# Redesigning a minibinder for a copper A binding domain

The binder covers a stretch of β-strands and neighbouring loops on its target, a cytochrome oxidase subunit II copper A binding domain-containing protein from an Acidobacteriota bacterium. This surface offers an exposed strand edge, a hydrophobic patch and several polar side chains.

Target sequence: MLRKTLSILAALLSTFFVNACNSKHSAQKTTFLPVTMRRFAIEPDVIRVKQGEDVVLVVSTKDVQHGFQIEDMGINEPIQPGKPASIHLDTSKNGEFSMACSIICGPGHNGMTGKIVVE

Starting binder, 65 residues: MMRLTFYDDGTMALNGKALSAEEAARMLRKMGFDVTEDEVRNNPFTAEEAEQMMAQYMERLAAAA

This is the structural model for those sequences.
């Protein structure tokens, strides 16, 4: 079933980089981090990544619609039940960047916060 | 927190630990993907494919809740 999805990616550029150095992970890498929102938390609420790392947050909700916001990165994404969002982080600058719920979801809404630490 | 890394050479790491093709295939099957060890070894995933797989996995988790 899902094998068809993997095989059918039409942008499958068969660009095989046959670089013979095979034993260290020196190749380009992408790291995926699941993030779950619920009333009233973002889990995990502290996300640590390395500066220059290619990071994608895959954000979902366990209950109702939420908004996922990282204001200092210009990110504000509605998160609908059953529709996860892929959010590419800007890890070019080190620092701490607040993340928060941006859609009012009940009395604990203002406490739905966290941070991304780029170090 | 789960930290899943896909490398350009088709290898994967979970929480910083490199996975064998067998381990990667088992993990992907637990995530709901119909793959074999030989397929993981012989047909490495691109970054674009990995992103689509992760989105599908999270979609299934949200639907099961």
């Amino acid at each position: 079933m899902l094998r068809k999805t993997l095989s059918i990616l039409a942008a499958l550029l068969s660009t095989f980089f046959v670089n013979a150095c095979n034993s260290k992970h020196s190749a380009q890498k992408t790291t995926f981090l699941p993030v779950t929102m619920r009333r009233f938390a973002i889990e995990p609420d502290v996300i640590r990544v390395k500066q220059g790392e290619d990071v994608v947050l895959v954000v979902s909700t366990k209950d109702v619609q939420h908004g996922f916001q990282i204001e200092d990165m210009g990110i504000n994404e509605p998160i609908q039940p059953g529709k996860p969002a892929s959010i590419h982080l800007d890890t070019s600058k080190n620092g701490e960047f607040s993340m928060a719920c941006s859609i009012i979801c009940g009395p604990g809404h203002n406490g739905m916060t966290g941070k991304i630490v780029v170090e | 927190m789960m930290r899943l890394t896909f490398y350009d050479d088709g290898t994967m790491a979970l929480n910083g630990k490199a996975l064998s093709a067998e381990e990667a295939a088992r993990m992907l099957r637990k995530m709901g993907f119909d793959v074999t060890e030989d397929e993981v070894r012989n047909n490495p995933f691109t970054a674009e494919e990995a992103e689509q797989m992760m989105a599908q996995y999270m979609e299934r988790l949200a639907a099961a809740a």

The binder's first strand pairs with the target's edge, Leu4 hydrogen bonding to the backbone of target Phe32 and Phe6 to that of target Thr30. Its third helix lies across target Phe32, Pro34, Val58 and Pro84.

All structures and outcomes here are computed by prediction, and none is measured. Each step mutates the best binder so far, called the current lead, and is compared with it.

## Step 1: F6P

F6P scores below the starting design, which remains the lead. Binder Phe6 pairs with the backbone of target Thr30 and rests its ring on Phe32. Proline has neither an amide hydrogen nor an aromatic ring, and probably disrupts the strand. The variant has no reliably predicted pose.

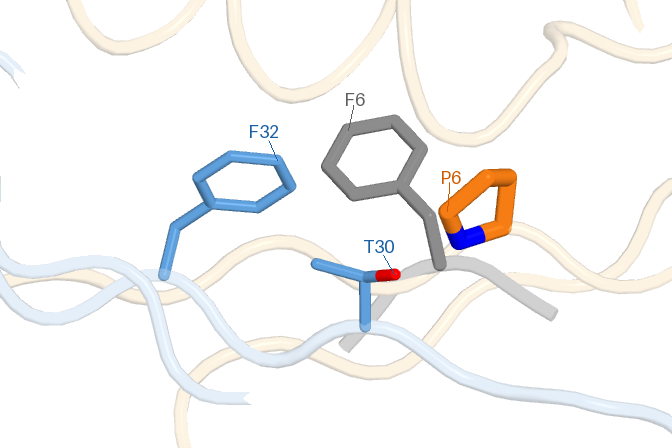
F6P laid onto the earlier pose near target Thr30 and Phe32, with the old side chain gray, the new one orange and target residues blue. Each close-up shows one of several predicted models, with close polar atoms joined by dashes; the discussion ignores those that don't recur across predictions.

## Step 2: R3M and L4R

R3M with L4R scores level with the current lead and is not adopted. Binder Met3 still touches target Thr31 and Leu33, but lacks arginine's salt bridge to Glu53 and hydrogen bond to the Arg48 backbone. Binder Arg4 keeps the pairing with target Phe32, which uses only main-chain atoms.

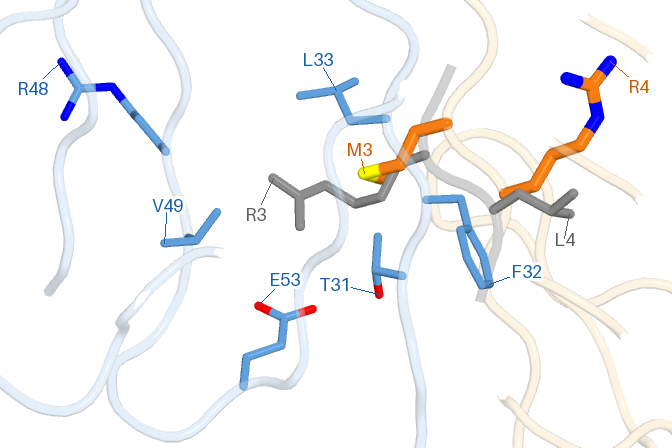
R3M and L4R with target Thr31, Phe32, Leu33, Arg48 and Glu53.

## Step 3: A55R

With A55R, the binder scores far above the current lead and replaces it. Ala55, on the third helix, only grazes target Val58, Pro84 and Ser86. Arginine is long enough to hydrogen bond to Ser86, so it probably helps by bridging a gap that alanine leaves open.

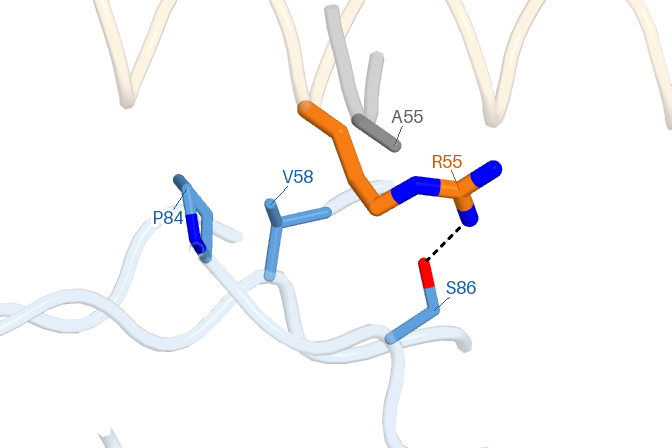
A55R with target Val58, Pro84 and Ser86.

## Step 4: T11S and E59R

Together, T11S and E59R score above the current lead and are carried forward. Binder position 11, in the second strand, has no lasting target contact in either form. Glu59 lies against target Pro84, while Arg59 also reaches Gly82, and binder Ala65 now meets target Lys62. The wider coverage may explain the gain, though neither mutation is tested alone.

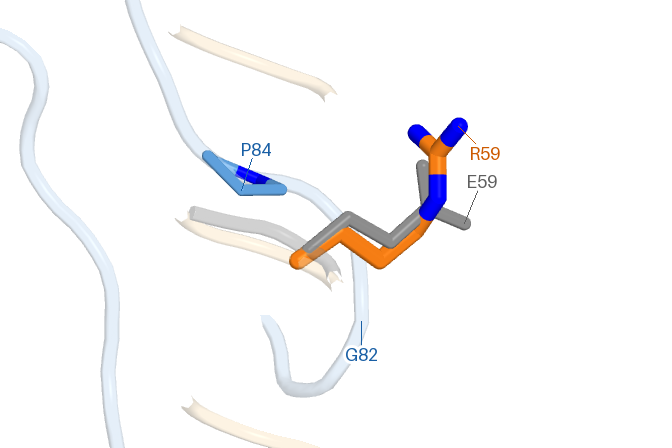
E59R with target Gly82 and Pro84.

## Step 5: Y7L

Y7L scores far below the current lead and is discarded. Tyrosine and leucine at this position in the binder's first strand both touch target Lys29, so the contacts do not explain the drop. A flat ring may support the lysine's long chain better than a branched side chain does.

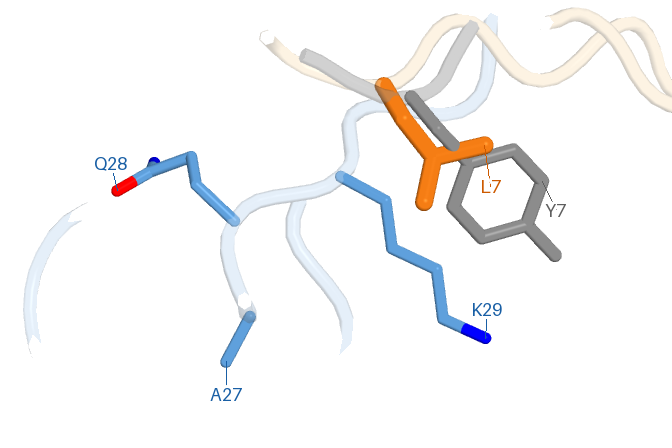
Y7L with target Ala27, Gln28 and Lys29.

## Step 6: M2F and R3F

The pair M2F and R3F scores below the current lead, which stands. Binder Phe2 keeps the contact with target Pro34, and Met54 gains one there. Binder Phe3 still touches target Thr31 and Leu33 but cannot bond to Arg48 or Glu53. Those bonds also vanish in step 2 without a net penalty, so their loss is an uncertain explanation.

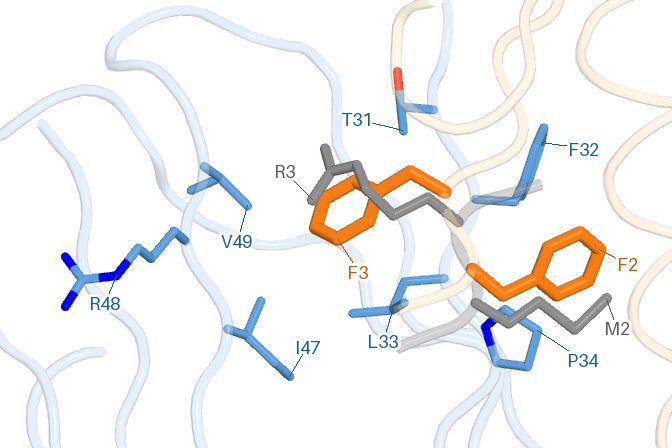
M2F and R3F with target Thr31, Leu33, Pro34 and Arg48.

## Step 7: A18L and A50G

A18L with A50G scores above the current lead and takes its place. Binder loop position 18 stays clear of the target. In the third helix, Gly50 largely gives up alanine's contact with target Phe32, while Met54 gains one with target Pro34. Hydrogen bonds from binder Asp8 to target Gln28 and from binder Glu51 to target His88 disappear. The helix may settle differently, but these contacts do not account for the gain.

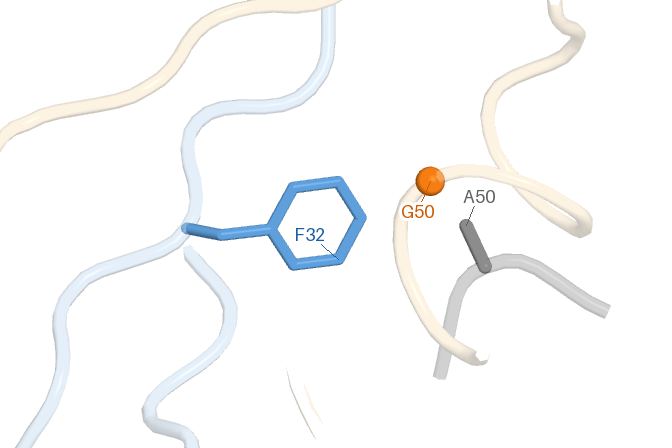
A50G with target Phe32.

## Step 8: A47P

A47P also scores above the current lead and is retained. Both residues merely brush target Thr30 and Phe32, so no new contact explains the result. Position 47 lies at the start of the binder's third helix, where proline's restricted backbone fits well and may steady the fold.

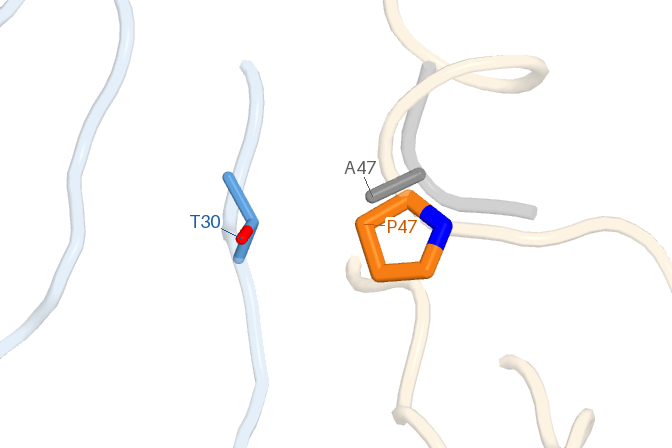
A47P with target Thr30.

## Step 9: M2D and R55N

Combining M2D and R55N gives a design that scores far below the current lead and is dropped. Binder Asp2 mostly withdraws from target Pro34, a nonpolar ring poorly suited to a carboxylate. Binder Asn55 still bonds to target Ser86 but loses arginine's contact with Pro84. The binder's Arg3 salt bridge and its Met54 contact with target Val58 also go. Evidently the Ser86 bond alone does not preserve the predicted fit.

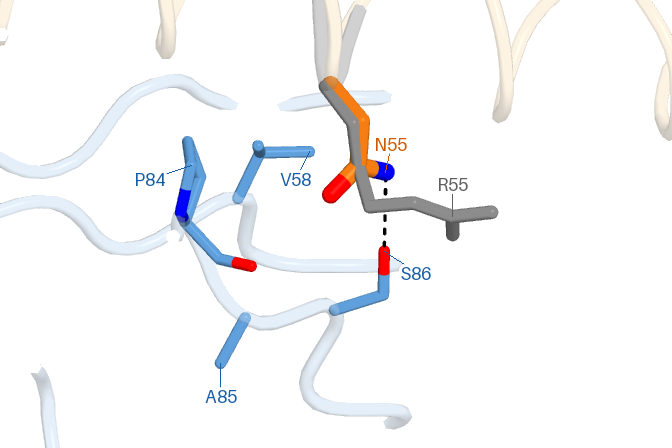
R55N with target Val58, Pro84, Ala85 and Ser86, the old binder laid onto the new pose.

## Step 10: L4I and F6L

L4I with F6L scores below the current lead and is set aside. Both binder positions keep their backbone pairing, and Leu6 still touches target Phe32. Binder Glu51 trades its packing against target Ser86 for contacts with Val56 and His88. The loss of aromatic packing at position 6 is a plausible cost, but L4I could contribute.

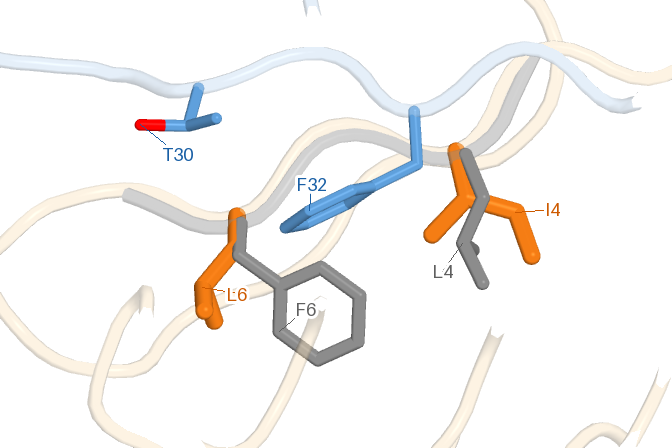
L4I and F6L with target Thr30 and Phe32, the old binder laid onto the new pose.

## Step 11: D9F and R59K

The variant carrying D9F and R59K scores far below the current lead and is not kept. Binder Asp9 skims target Lys24 and Ala27, whereas Phe9 finds no stable partner. Binder Lys59 stays on target Pro84 but loses the hydrogen bond that Arg59 now makes to the Gly82 backbone. Lysine preserves the charge, so arginine's reach and shape may matter, although an unpartnered phenylalanine could also be harmful.

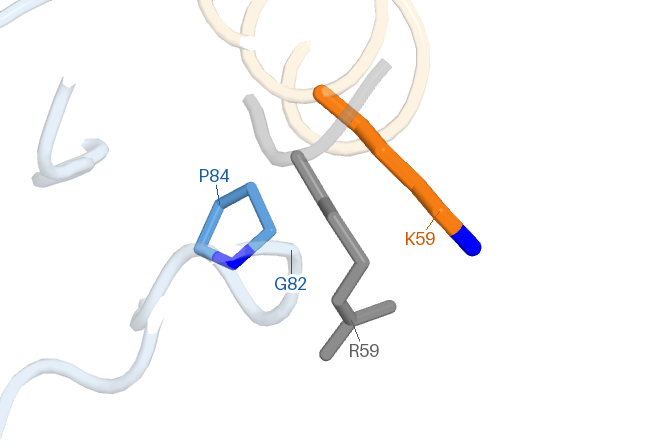
R59K with target Gly82 and Pro84.

## Step 12: M54I, R55E and R59Y

M54I, R55E and R59Y together score far below the current lead, leaving it unchanged. Each trims the third helix's contacts. Ile54 keeps target Phe32 and Val58 but misses Pro34. Glu55 bonds to target Ser86 but leaves Pro84. Tyr59 touches target Gly82 and Pro84 without the backbone hydrogen bond. Their separate costs are unknown.

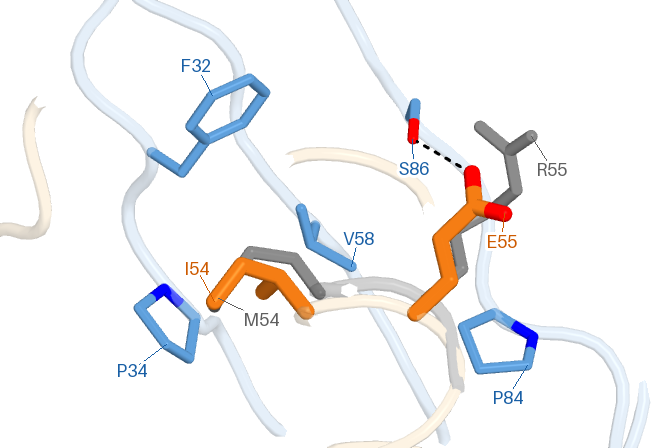
M54I and R55E with target Phe32, Pro34, Val58, Pro84 and Ser86.

## Step 13: D8S, R55A and M58R

With D8S, R55A and M58R, the design scores far below the current lead and is rejected. No dependable pose emerges, so only the old contacts offer clues. Binder Asp8 pairs with target Gln28, and R55A undoes the gain of step 3. Binder Met58 nestles among target Pro34, Val58, Ser60 and Pro84, a mostly nonpolar site likely to disfavor a charge.

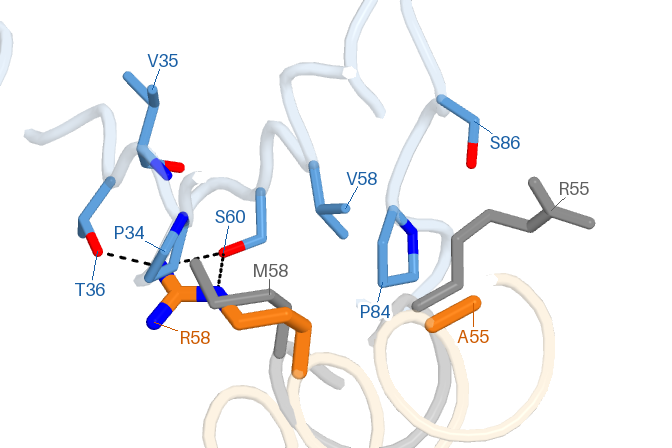
R55A and M58R with target Pro34, Val58, Ser60, Pro84 and Ser86.

## Step 14: R3Y and D8N

R3Y with D8N scores about the same as the current lead, which stays. Binder Tyr3 loses the salt bridge to target Glu53 but keeps the bond to the Arg48 backbone and adds packing against that residue. Binder Asn8 remains paired with target Gln28 and adds a hydrogen bond to it. Again, the salt bridge appears replaceable.

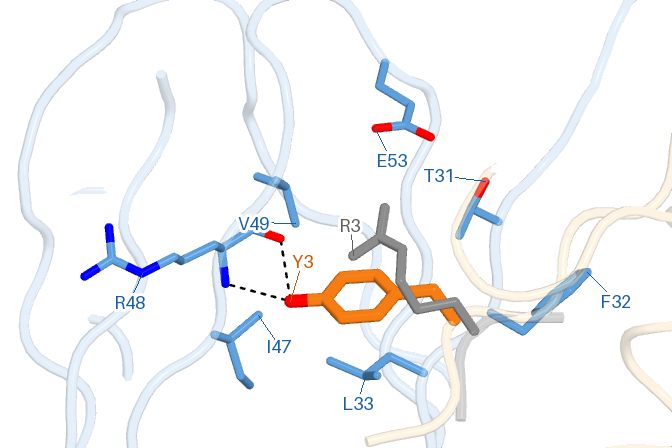
R3Y with target Thr31, Leu33, Arg48 and Glu53.

## Step 15: F6L, D8E and E51Y

The combination of F6L, D8E and E51Y scores far below the current lead and goes no further. Its placement is too uncertain to assign contacts. In the lead, binder Asp8 meets target Gln28, Phe6 and Glu51 both touch target Phe32, and Glu51 bonds to target Ser86. Changing two of Phe32's partners at once may spoil the fit.

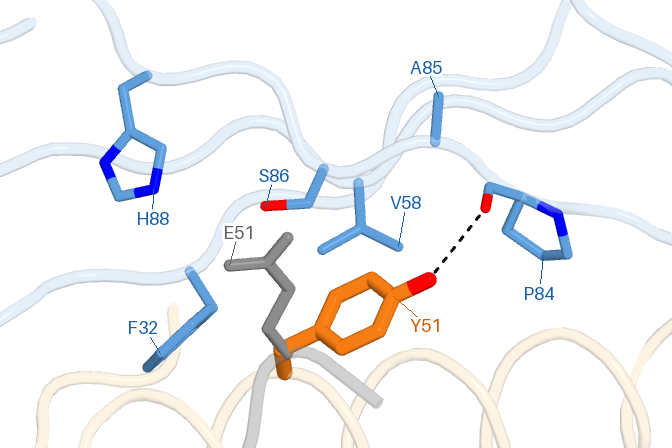
E51Y with target Phe32, Val58, Ser86 and His88.

## Step 16: D8E, P44R and E49D

D8E, P44R and E49D score above the current lead, and all three are adopted. Binder Glu8 pairs and packs with target Gln28 as aspartate does, while binder positions 44 and 49 make no persistent target contact. Binder Pro47 gains a contact with target Thr30, and Arg55 loses its packing against target Pro84. The cause of the gain is unclear, but D8E now seems an unlikely culprit in step 15.

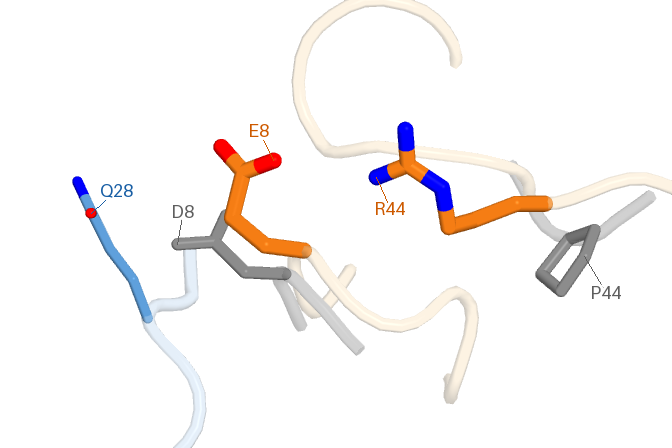
D8E and P44R, with target Gln28.

## Step 17: F6Y, R59K and A62S

This set, F6Y, R59K and A62S, scores below the current lead and is abandoned. Binder Tyr6 preserves the contacts with target Thr30 and Phe32, and Ser62 adds a hydrogen bond to the target's Thr61 backbone. Binder Lys59 loses target Gly82, as in step 11, and Met1 leaves target Leu33 and Ile47. The repeat points toward arginine at 59 without isolating its effect.

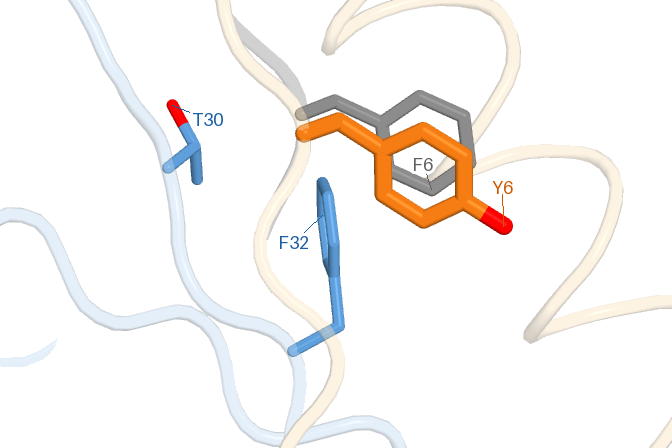
F6Y with target Thr30 and Phe32.

## Step 18: R3M and E51I

Pairing R3M with E51I scores below the current lead, so neither is kept. Binder Met3 holds target Leu33 but loses the bonds to Arg48 and Glu53. Binder Ile51 still touches target Phe32 but cannot hydrogen bond to Ser86, and Arg55 loses its Ser86 bond too. Since R3M is tolerated in step 2, albeit in another background, E51I is the likelier cause.

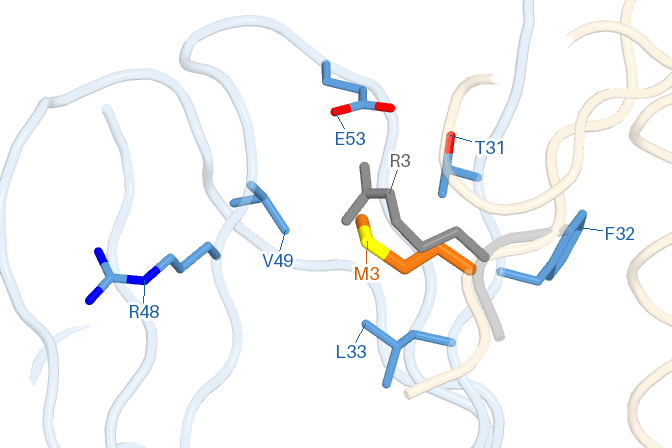
R3M with target Thr31, Leu33, Arg48 and Glu53.

## Step 19: F6L, E51A and R55Y

F6L, E51A and R55Y score far below the current lead and are not adopted. The pose shifts, although binder Leu6 keeps its strand contacts. Binder Ala51 touches only target Phe32, and Tyr55 lies against target Ser60 and Pro84 in place of arginine's hydrogen bonds to Ser86 and the Pro84 backbone. Losing both partners of Ser86 may let the helix slide.

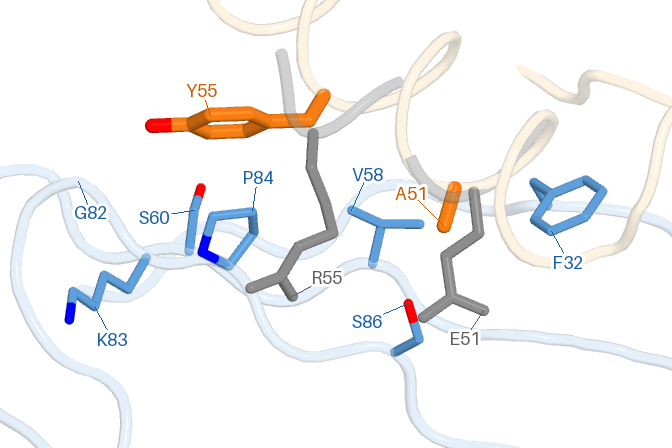
E51A and R55Y with target Phe32, Ser60, Pro84 and Ser86, the old binder laid onto the new pose.

## The resulting design

The best design comes from step 16 and carries D8E, T11S, A18L, P44R, A47P, E49D, A50G, A55R and E59R. It scores far above the start, with a confidently predicted interface.

Final binder: MMRLTFYEDGSMALNGKLLSAEEAARMLRKMGFDVTEDEVRNNRFTPEDGEQMMRQYMRRLAAAA

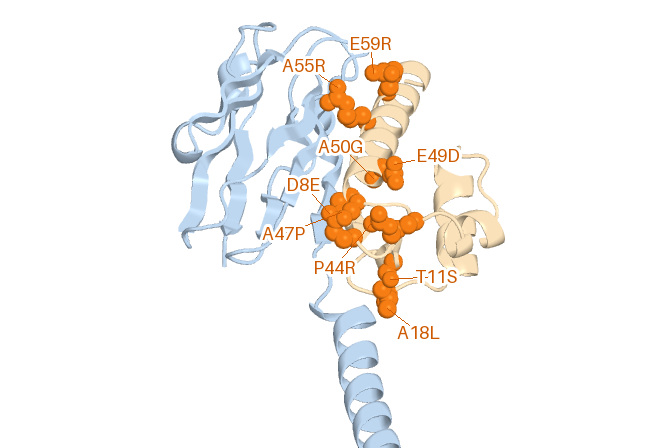
The final complex, with the target pale blue, the binder pale orange and side chains that differ from the start as orange spheres.

## What this target wants

The predictions favor a binder strand that pairs through positions 4, 6 and 8 with target Phe32, Thr30 and Gln28. They favor tyrosine at 7 beside target Lys29 and phenylalanine at 6 against target Phe32, though leucine and tyrosine at 6 are tried only alongside other mutations. Positions 3 and 8 appear more tolerant.

On the third helix, they favor proline at 47 and flexible, nonpolar methionines at 54 and 58 over target Pro34 and Val58. Long polar side chains border that patch: Glu51 and Arg55 bond to target Ser86, and Arg55 and Arg59 to the backbone of target Pro84 and Gly82, respectively. Arginine at 55 has the clearest support from a single mutation.

The changes to avoid, by these predictions, are proline at 6 and leucine at 7. Combined mutations also argue, less directly, against replacing either helix arginine, removing the polar group at 51, or putting a charge against the hydrophobic patch from position 2 or 58.